Sequence changes in a 64-residue minibinder against a VapC family toxin

The target was a type II toxin-antitoxin system VapC family toxin, shown here as a sequence that may be one domain of the protein.

Target sequence: MFISVKNREEDCNYCEKILDSIDDRKLEGIISTIVVAEVLVGFYQNKEVQEGEKFMMHVLQKYKVIPVGIEISNKAAKLRSESNIKLPDAIVAVTAFDADFLITKDDDIKRKIKSAIMPKEFVVKHLQ

Starting binder sequence: MNLTLIRIELIEEHKGDQTWRVYFRDDNGNIVTQTVRRIGKKDDDDDDDKYKYRIVIPLIDLPQ

This is the structural model for those sequences.
């Protein structure tokens, strides 16, 4: 999601609309610390340290941050053991169990996680 | 003046609202702190203080 908007890919408009709706408080954006780490890796690999720090400050101001604690770890391990979901994705999916939707562009995640929805479908059906 | 981010600490969490203390180091080695609170819904109103939806944002599955 964040990387897609940064790279201005085909789904950029739908992802951007979702991110804007979080900024505008229409939606509650929830983010796992594992996702924060993965986004920061991208900034650091591109030598964009200041941009990474701005991203972190933005997340702290606009998102509900969910650390990967022992309960999430346990649930993610169970989900991983029952499926082919990679562990980082399982952590994110478990974090979404108490939310309304998990936004994903991964077809495999969409099939395996009941609350998963593609950005375009979410915007069209739920952000009218 | 350049500030280097060195530490982030969760100092309060209530009903999903989170308050952070952010620590920086300046060019002289002094510690500078900032308090950051998640900007929640405006609660002084008719109290639609529930968001329309609560959504989890993943790392984006890029088509590359």
């Amino acid at each position: 999601m964040f990387i897609s908007v940064k790279n201005r890919e085909e789904d950029c408009n739908y992802c951007e609309k979702i991110l804007d709706s979080i900024d505008d408080r229409k939606l509650e954006g929830i983010i796992s610390t594992i996702v924060v780490a993965e986004v920061l890796v991208g900034f650091y690999q591109n030598k964009e340290v200041q941009e990474g720090e701005k991203f972190m400050m933005h997340v702290l101001q606009k998102y509900k941050v969910i650390p990967v604690g022992i309960e999430i770890s346990n649930k993610a391990a169970k989900l991983r053991s029952e499926s082919n979901i990679k562990l980082p994705d399982a952590i994110v999916a478990v974090t979404a169990f108490d939310a309304d939707f998990l936004i994903t562009k991964d077809d495999d995640i969409k099939r395996k996680i009941k609350s998963a929805i593609m950005p375009k479908e979410f915007v069209v059906k739920h952000l009218q | 003046m350049n500030l280097t981010l060195i530490r982030i600490e969760l100092i309060e969490e209530h009903k999903g609202d989170q308050t952070w203390r952010v620590y920086f180091r300046d060019d002289n080695g002094n510690i500078v702190t900032q308090t950051v609170r998640r900007i929640g819904k405006k609660d002084d109103d008719d109290d639609d203080d529930k968001y329309k939806y609560r959504i989890v944002i993943p790392l984006i599955d890029l088509p590359q």

Every structure and binding outcome reported here was computed by structure prediction; none was measured. Each candidate was built from the parent sequence, meaning the best-ranked binder up to that point.

The first candidate carried K41D, in the binder loop between strands 3 and 4. Predicted affinity was essentially unchanged, and the parent sequence stayed as it was. K41 had packed against target R25, whereas D41 made no steady contact with the target. The opposite charge might have been expected to attract R25, but no such pairing appeared in the model.

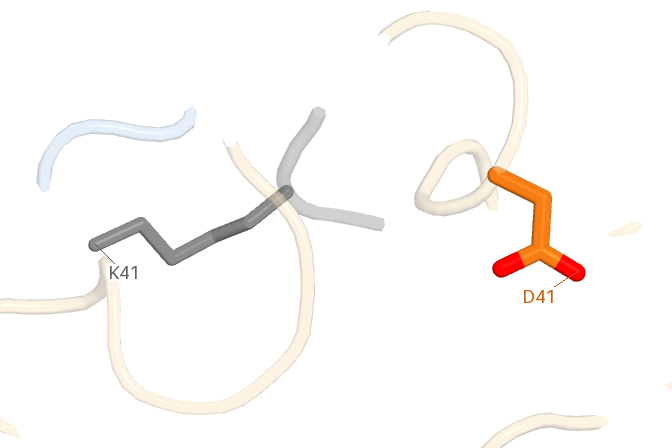
Close-up of K41D, with the old side chain in gray, the new one in orange and target residues in blue, although none lies close enough to be drawn. In every panel, a dashed line is a polar contact in that particular model; a bond that most other predictions lack is treated as absent in the text.

I60L and P63L were then made together, both in the binder's C-terminal tail. Predicted affinity increased by a large margin, and both changes entered the parent sequence. I60 had packed on target M1 and F2; L60 packed on K105 instead. Position 63 had no steady target contact before or after. Elsewhere, R38 shifted its packing from target K62 to E28, and the backbone of I39 gained a hydrogen bond to R25. These modest shifts do not explain so large a gain, nor can it be divided between the two changes.

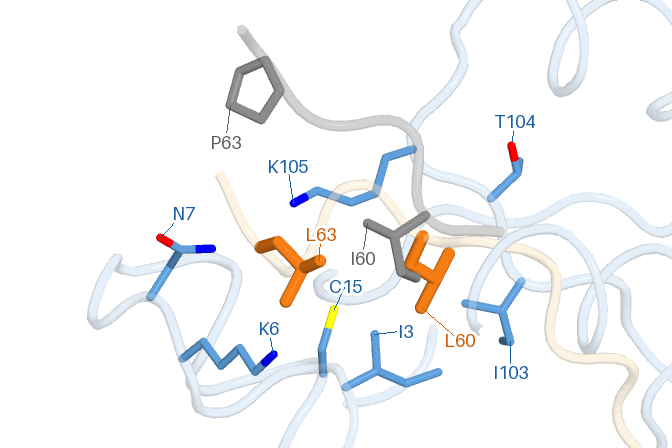
Close-up of I60L and P63L, with target residues I3, K6, N7, C15, I103, T104 and K105.

G40I, a single change next to K41, was disfavored by the calculation and was not kept. Both G40 and I40 only grazed target R25. The differences lay nearby: the K41 side chain lost its hydrogen bond to the R25 backbone, R38 no longer packed on E28, and L59 lost its contact with E38. A bulky side chain may restrict a loop that glycine leaves flexible.

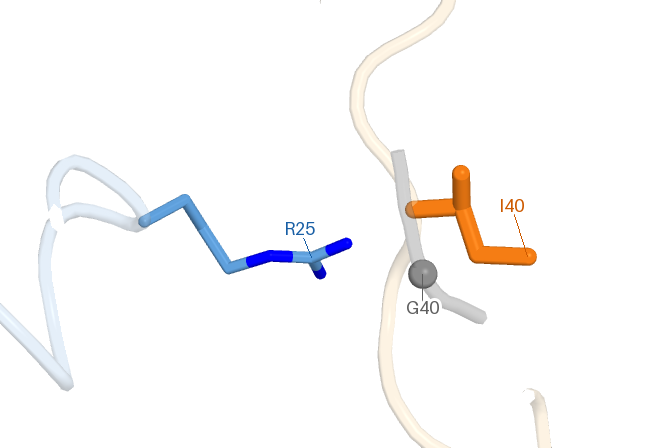
Close-up of G40I, with target residue R25.

The next candidate combined Q18L on strand 2 with R38H on strand 3. Its predicted affinity decreased sharply, so neither change was carried forward. The Q18 side chain had hydrogen-bonded to the backbone of target V65 and packed on K64 and V65; L18 kept only K64. R38 had formed a salt bridge with E28. H38 made a hydrogen bond to E28 and others to the backbone of Q61 and Y63, but no salt bridge. Binder W20 also lost V65. Lost polar and charged interactions are a plausible cause, though the pair does not show which change mattered more.

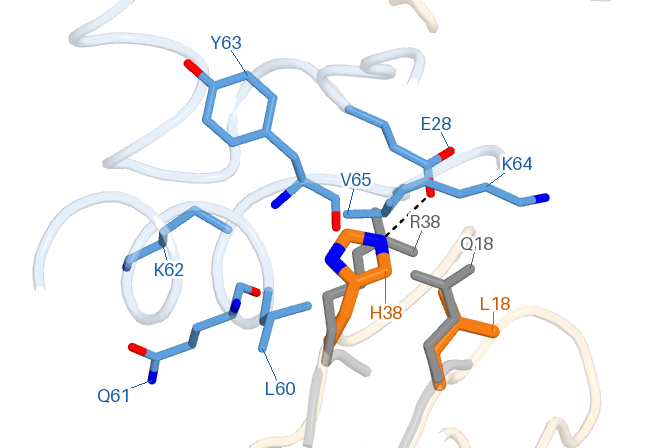
Close-up of R38H and Q18L, with target residues E28, L60, Q61, K62, Y63, K64 and V65.

With Y51W in the loop before strand 4 and P58V just after that strand, predicted affinity decreased, and the parent sequence was retained. W51 kept the tyrosine's packing on target R25, L27 and E28 and added a hydrogen bond to E28. V58 exchanged I103 for V92. Meanwhile K41 lost its hydrogen bond to the R25 backbone, and K52 lost its backbone pairing with K26. The contacts at the two changed positions do not themselves account for the decrease.

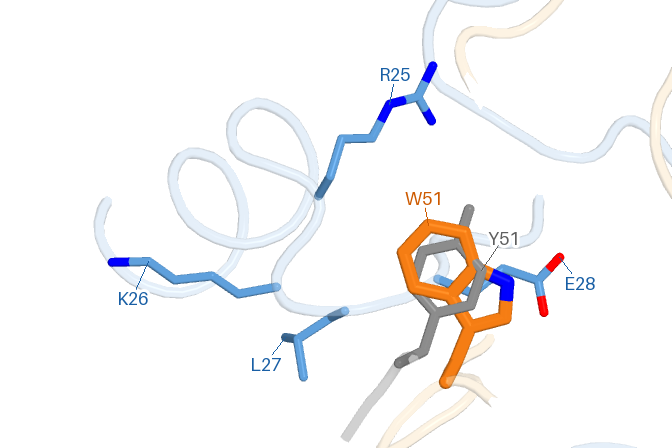
Close-up of Y51W, with target residues R25, K26, L27 and E28.

V36L on strand 3 and I55V on strand 4 were tested together, and the calculation disfavored them; neither was kept. L36 held the valine's contacts with target L60 and Q61 and added M57. V55 preserved the backbone hydrogen bonds with E28 and I30 and the packing on F101, I103 and F122, but lost I22 and L27. Valine is smaller than isoleucine, which may leave this hydrophobic site less well filled, although the effect of V36L was not separated.

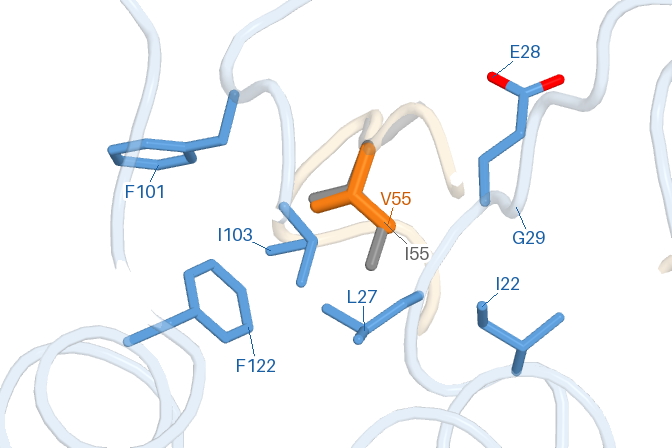
Close-up of I55V, with target residues I22, L27, E28, G29, F101, I103 and F122.

The candidate with L5F on strand 1 and Q18S on strand 2 showed a large decrease in predicted affinity and was set aside. F5 reproduced the contacts of L5: a backbone hydrogen bond to target E53 and packing on E53 and M56. S18, by contrast, lost K64 and V65 altogether and only brushed L60, while W20 again lost V65. Serine is probably too short to replace the glutamine's contacts, but a cost from F5 cannot be excluded.

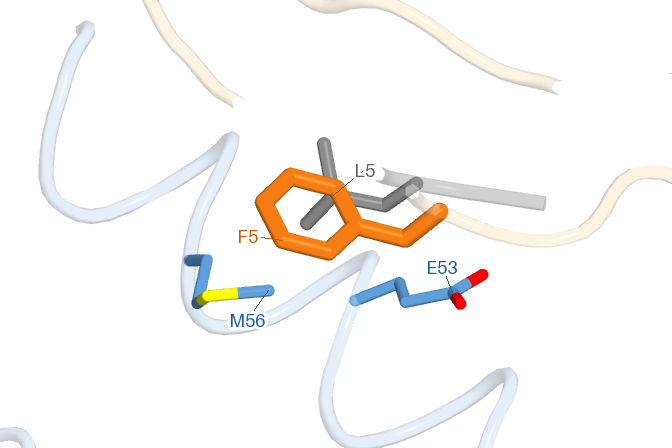
Close-up of L5F, with target residues E53 and M56.

Y53R, a lone change on strand 4, caused a large decrease in predicted affinity and was not carried forward. Y53 had packed on target L27, D100, F101, F122 and H126 and hydrogen-bonded to H126. R53 kept the backbone pairing with E28, but its packing was reduced to F101. Nearby Y51 lost all three of its target contacts. A charged, non-aromatic side chain is likely a poor substitute for tyrosine in this largely aromatic setting.

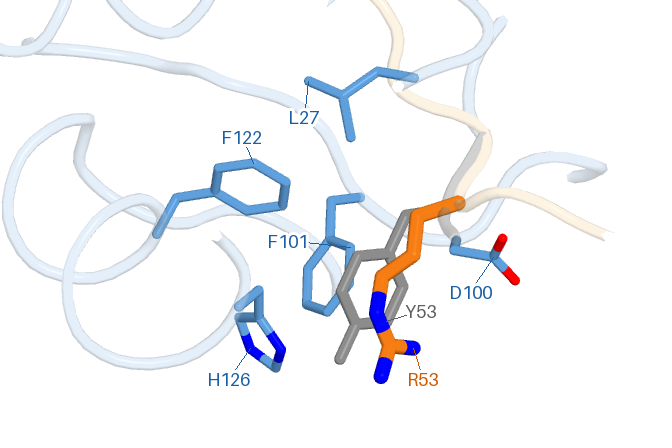
Close-up of Y53R, with target residues L27, D100, F101, F122 and H126.

I55S and L63Q came next, and were strongly disfavored by the calculation; the parent sequence did not change. In place of the isoleucine's broad packing and steady backbone pairing with target E28 and I30, S55 made only marginal contact with E28, I30, A99 and F101. Neither L63 nor Q63 had a steady target contact. The small, polar serine probably cannot fill a site suited to a hydrophobic side chain, though L63Q may also have contributed.

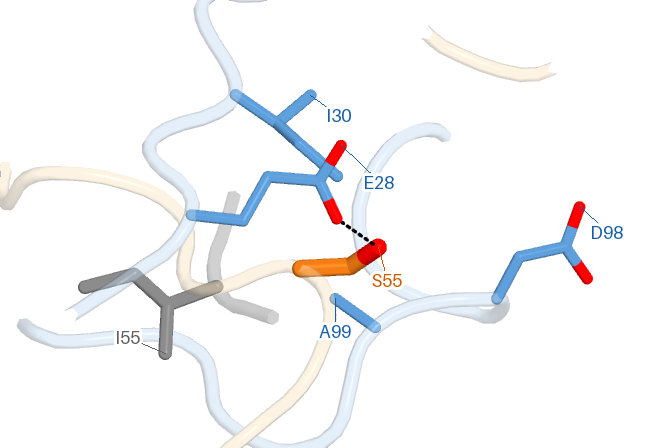
Close-up of I55S, with target residues E28, I30, D98 and A99.

I55L changed the same strand 4 position on its own. Predicted affinity decreased, and I55 was retained. L55 preserved the backbone pairing with target E28 and I30 and the packing on F101, I103 and F122, but lost I22 and L27. In the neighboring loop, K41 lost its contacts with R25, and K52 its backbone pairing with K26. Leucine matches isoleucine in size and polarity, so the difference in branching may matter here.

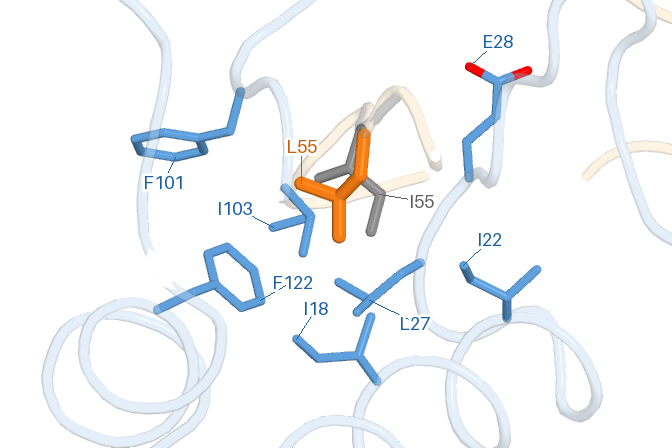
Close-up of I55L, with target residues I18, I22, L27, E28, F101, I103 and F122.

In the C-terminal segment, L59F and L62I were introduced together. The calculation disfavored the pair, and it was dropped. L59 had packed on target E38; F59 packed on L19, I31, V35, V39, F55 and Y63. I62 exchanged I3 and C15 for L19 and I103, and its backbone gained a hydrogen bond to K105. The candidate thus made more contacts at both positions yet ranked lower, a result the contacts do not explain.

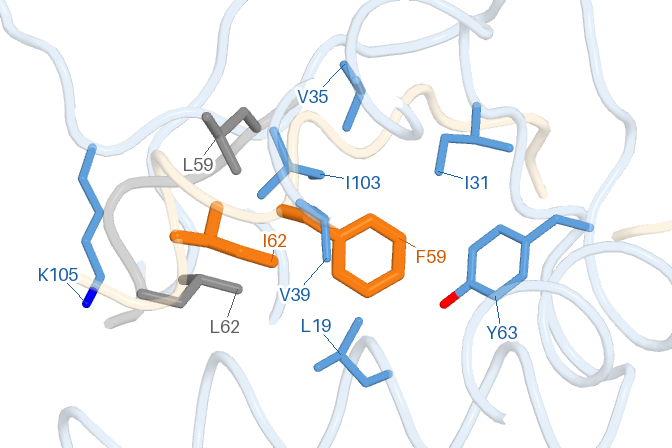
Close-up of L62I and L59F, with target residues L19, I31, V35, V39, Y63, I103 and K105.

R38K on strand 3 and V56I on strand 4 together brought a large decrease in predicted affinity, and neither was adopted. K38 kept the salt bridge with target E28 and the packing on Y63 and K64, but lost its packing on E28 and Q61. I56 kept its backbone pairing with F101 and I103 while losing I30 and T95 and gaining A99. The larger isoleucine may fit less well than valine here, but the two changes cannot be told apart.

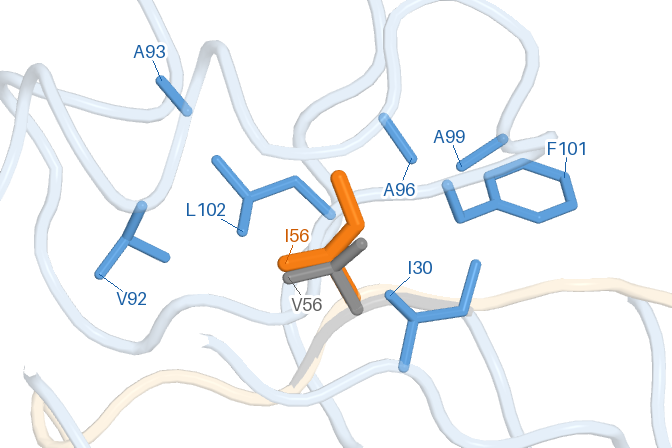
Close-up of V56I, with target residues I30, V92, A93, A96, A99, F101 and L102.

P58G was made alone, at the end of strand 4. Predicted affinity increased, and G58 joined the parent sequence. P58 had packed on target I103; G58 instead formed backbone hydrogen bonds with that residue. Nearby, I57 gained M1 but lost I22 and I103, and L59 added V35 and P88. Proline has less capacity for backbone hydrogen bonding than glycine, which offers a likely reason for the gain.

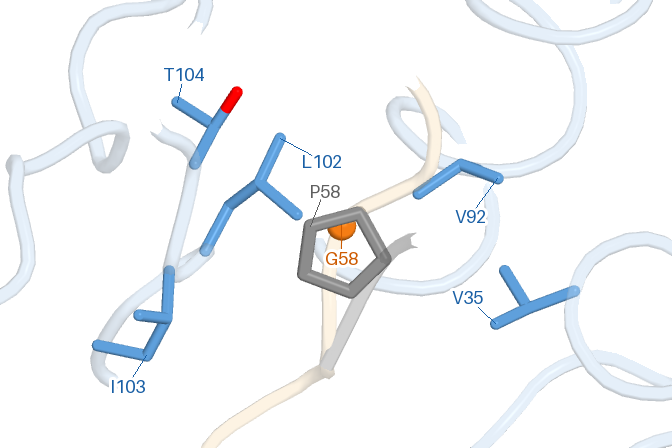
Close-up of P58G, with target residues V35, V92, L102, I103 and T104.

For the candidate pairing Y51E with D61F, predicted affinity decreased, leaving the parent sequence unaltered. Y51 had packed on target R25, L27 and E28, whereas E51 made no steady contact. F61 left M1 and K105 for C15, I18, L19, I103 and P119. K41 lost R25, although R54 gained a salt bridge with D100. Glutamate lacks tyrosine's aromatic ring, so the lost loop contacts may have outweighed the new hydrophobic ones.

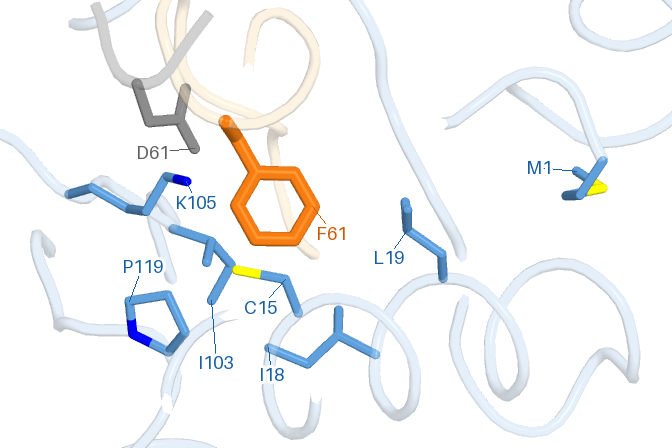
Close-up of D61F, with target residues M1, C15, I18, L19, I103, K105 and P119.

L5Y and I55F, on strands 1 and 4, were strongly disfavored by the calculation when combined, and neither was retained. Y5 still packed on target E53 and M56 but lost the backbone hydrogen bond to E53. F55 kept its backbone pairing and touched more residues than isoleucine had, including M1, I18, L27 and G29, though it lost F122. The larger aromatic ring may crowd the site around position 55; the contribution of Y5 remains unknown.

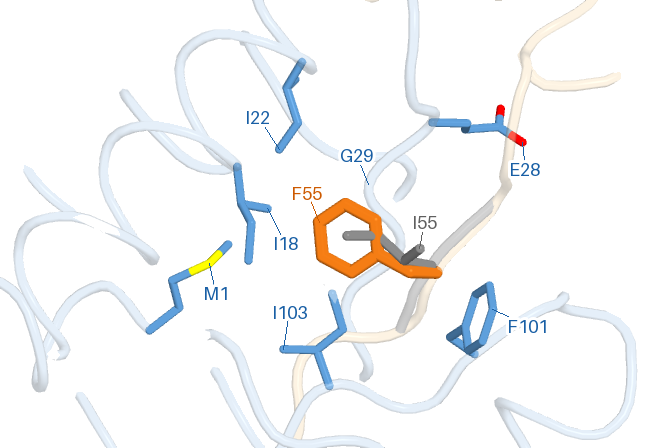
Close-up of I55F, with target residues M1, I18, I22, E28, G29, F101 and I103.

G16E, in the loop before strand 2, was combined with Y53N on strand 4. Predicted affinity decreased, and both changes were discarded. E16 formed a salt bridge with target K64, but also sat near the like-charged E28. N53 retained L27 and the backbone pairing with E28 while losing D100, F101, F122 and H126, including the hydrogen bond to H126. Asparagine is small and has no aromatic ring, so the new salt bridge probably did not compensate for the loss of tyrosine.

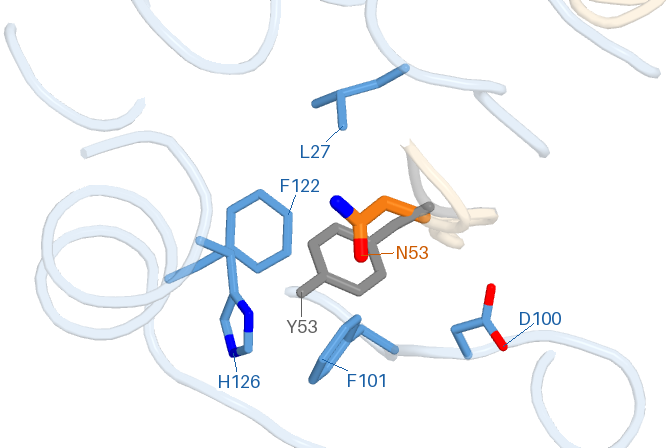
Close-up of Y53N, with target residues L27, D100, F101, F122 and H126.

L5F returned in a candidate that also carried G58A. Predicted affinity fell by a large margin, and the parent sequence was kept. The model did not place this binder reliably, so its contacts cannot be compared with those of the parent, in which the backbones of L5 and G58 hydrogen-bonded to target E53 and I103. No cause can be assigned to either change.

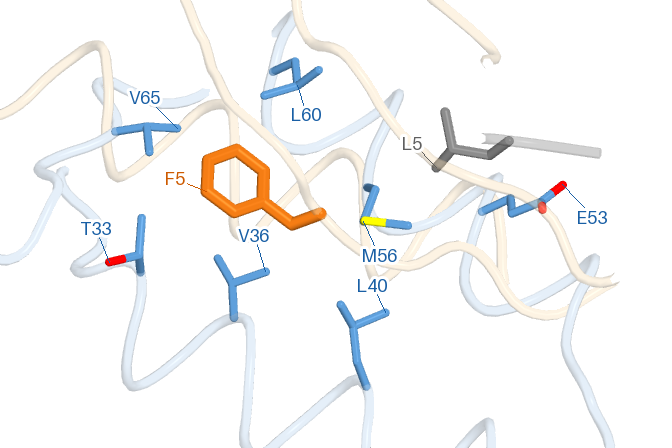
Close-up of L5F, with the variant laid onto the earlier design's pose and target residues T33, V36, L40, E53, M56, L60 and V65.

Two strand 2 changes, W20F and V22F, together produced a large decrease in predicted affinity and were not carried forward. F20 kept target L60 but lost V65. F22 added M56 and L60 to the valine's contact with M57. Around them, I8 lost L60, and Q18 lost both its packing on V65 and its hydrogen bond to that residue's backbone. Phenylalanine is smaller than tryptophan, which may explain the lost contact at position 20, but not how the decrease divides between the changes.

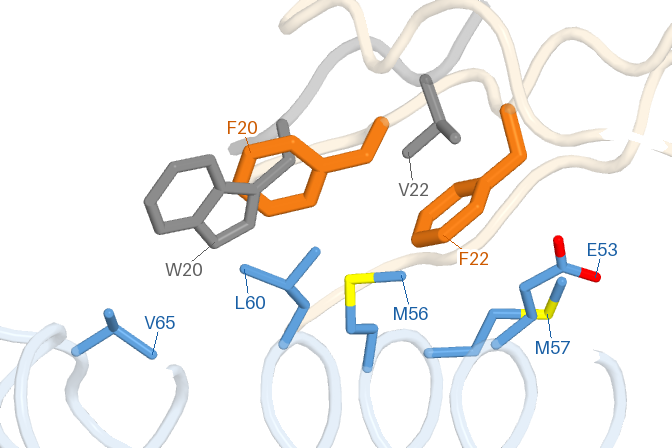
Close-up of V22F and W20F, with target residues E53, M56, M57, L60 and V65.

L5M and I8V were paired on strand 1. The calculation favored them, and both entered the parent sequence. M5 kept the backbone hydrogen bond to target E53 and the packing on E53 and M56, and added M57. V8 maintained the isoleucine's contact with L60. Elsewhere, V36 gained M57 and the L60 backbone gained a hydrogen bond to E38. Methionine's long, flexible hydrophobic side chain may suit the target's own methionines, although the gain belongs to the pair.

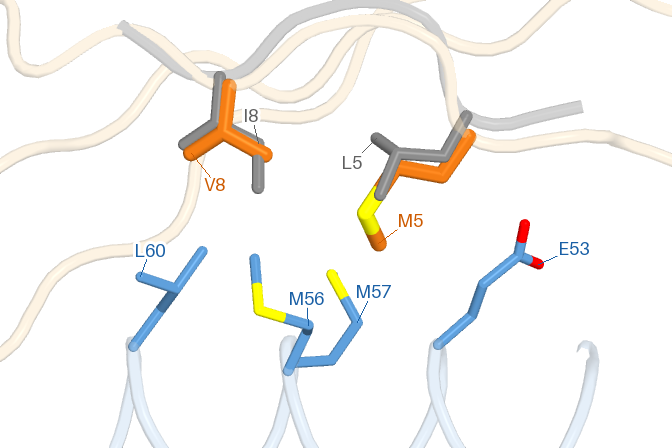
Close-up of L5M and I8V, with target residues E53, M56, M57 and L60.

The best-ranked binder overall was this one, which differs from the starting sequence by L5M, I8V, P58G, I60L and P63L. Its predicted affinity was far higher than that of the starting design.

Final binder sequence: MNLTMIRVELIEEHKGDQTWRVYFRDDNGNIVTQTVRRIGKKDDDDDDDKYKYRIVIGLLDLLQ

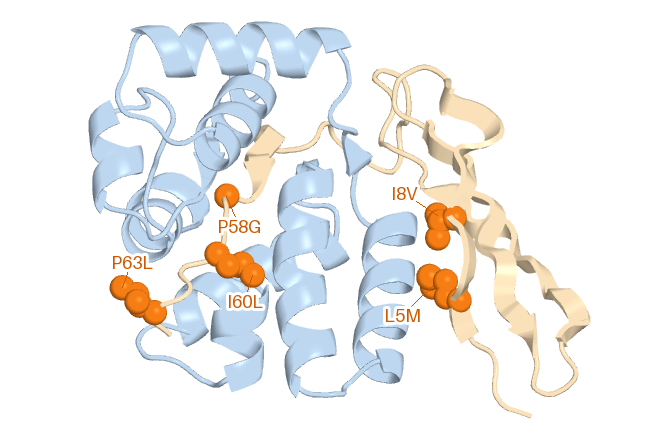
The whole final complex, with the target in pale blue, the binder in pale orange and the side chains that differ from the start as orange spheres.

Taken together, the predictions favor a binder whose strand 4 pairs with the target backbone at E28, I30, F101 and I103. At position 55 they favor isoleucine: leucine alone lowered predicted affinity, and valine, serine and phenylalanine all appeared in disfavored pairs. Position 53 calls for tyrosine, which packs among L27, F101, F122 and H126; arginine alone was strongly disfavored, and asparagine did poorly in a pair. Glycine is favored over proline at position 58, where it pairs with I103. Valine and alanine were tried there only alongside other changes, so their own effects remain open.

On strands 1 to 3, the target's surface around E53, M56, M57 and L60 appears to want compact or flexible hydrophobic side chains. Methionine at position 5 with valine at position 8 was favored, whereas every candidate with an aromatic residue at position 5 fell sharply, always with a second change present. Glutamine at 18, tryptophan at 20 and arginine at 38 are best kept: they meet V65, L60 and E28, and every candidate that altered them fell sharply, though never through a single change. Lysine at 38 kept the salt bridge with E28, so charge alone may not be sufficient.

In the loop before strand 4, tyrosine at 51 is the safer choice, since tryptophan and glutamate both appeared in disfavored pairs. Glycine is preferred to isoleucine at 40, while 41 tolerated a reversal of charge. In the tail, leucines at 60 and 63 were strongly favored together, for reasons the contacts leave unclear. Additional contacts were not a dependable guide: larger side chains at 55, 59 and 61 touched more of the target in candidates that nevertheless ranked lower.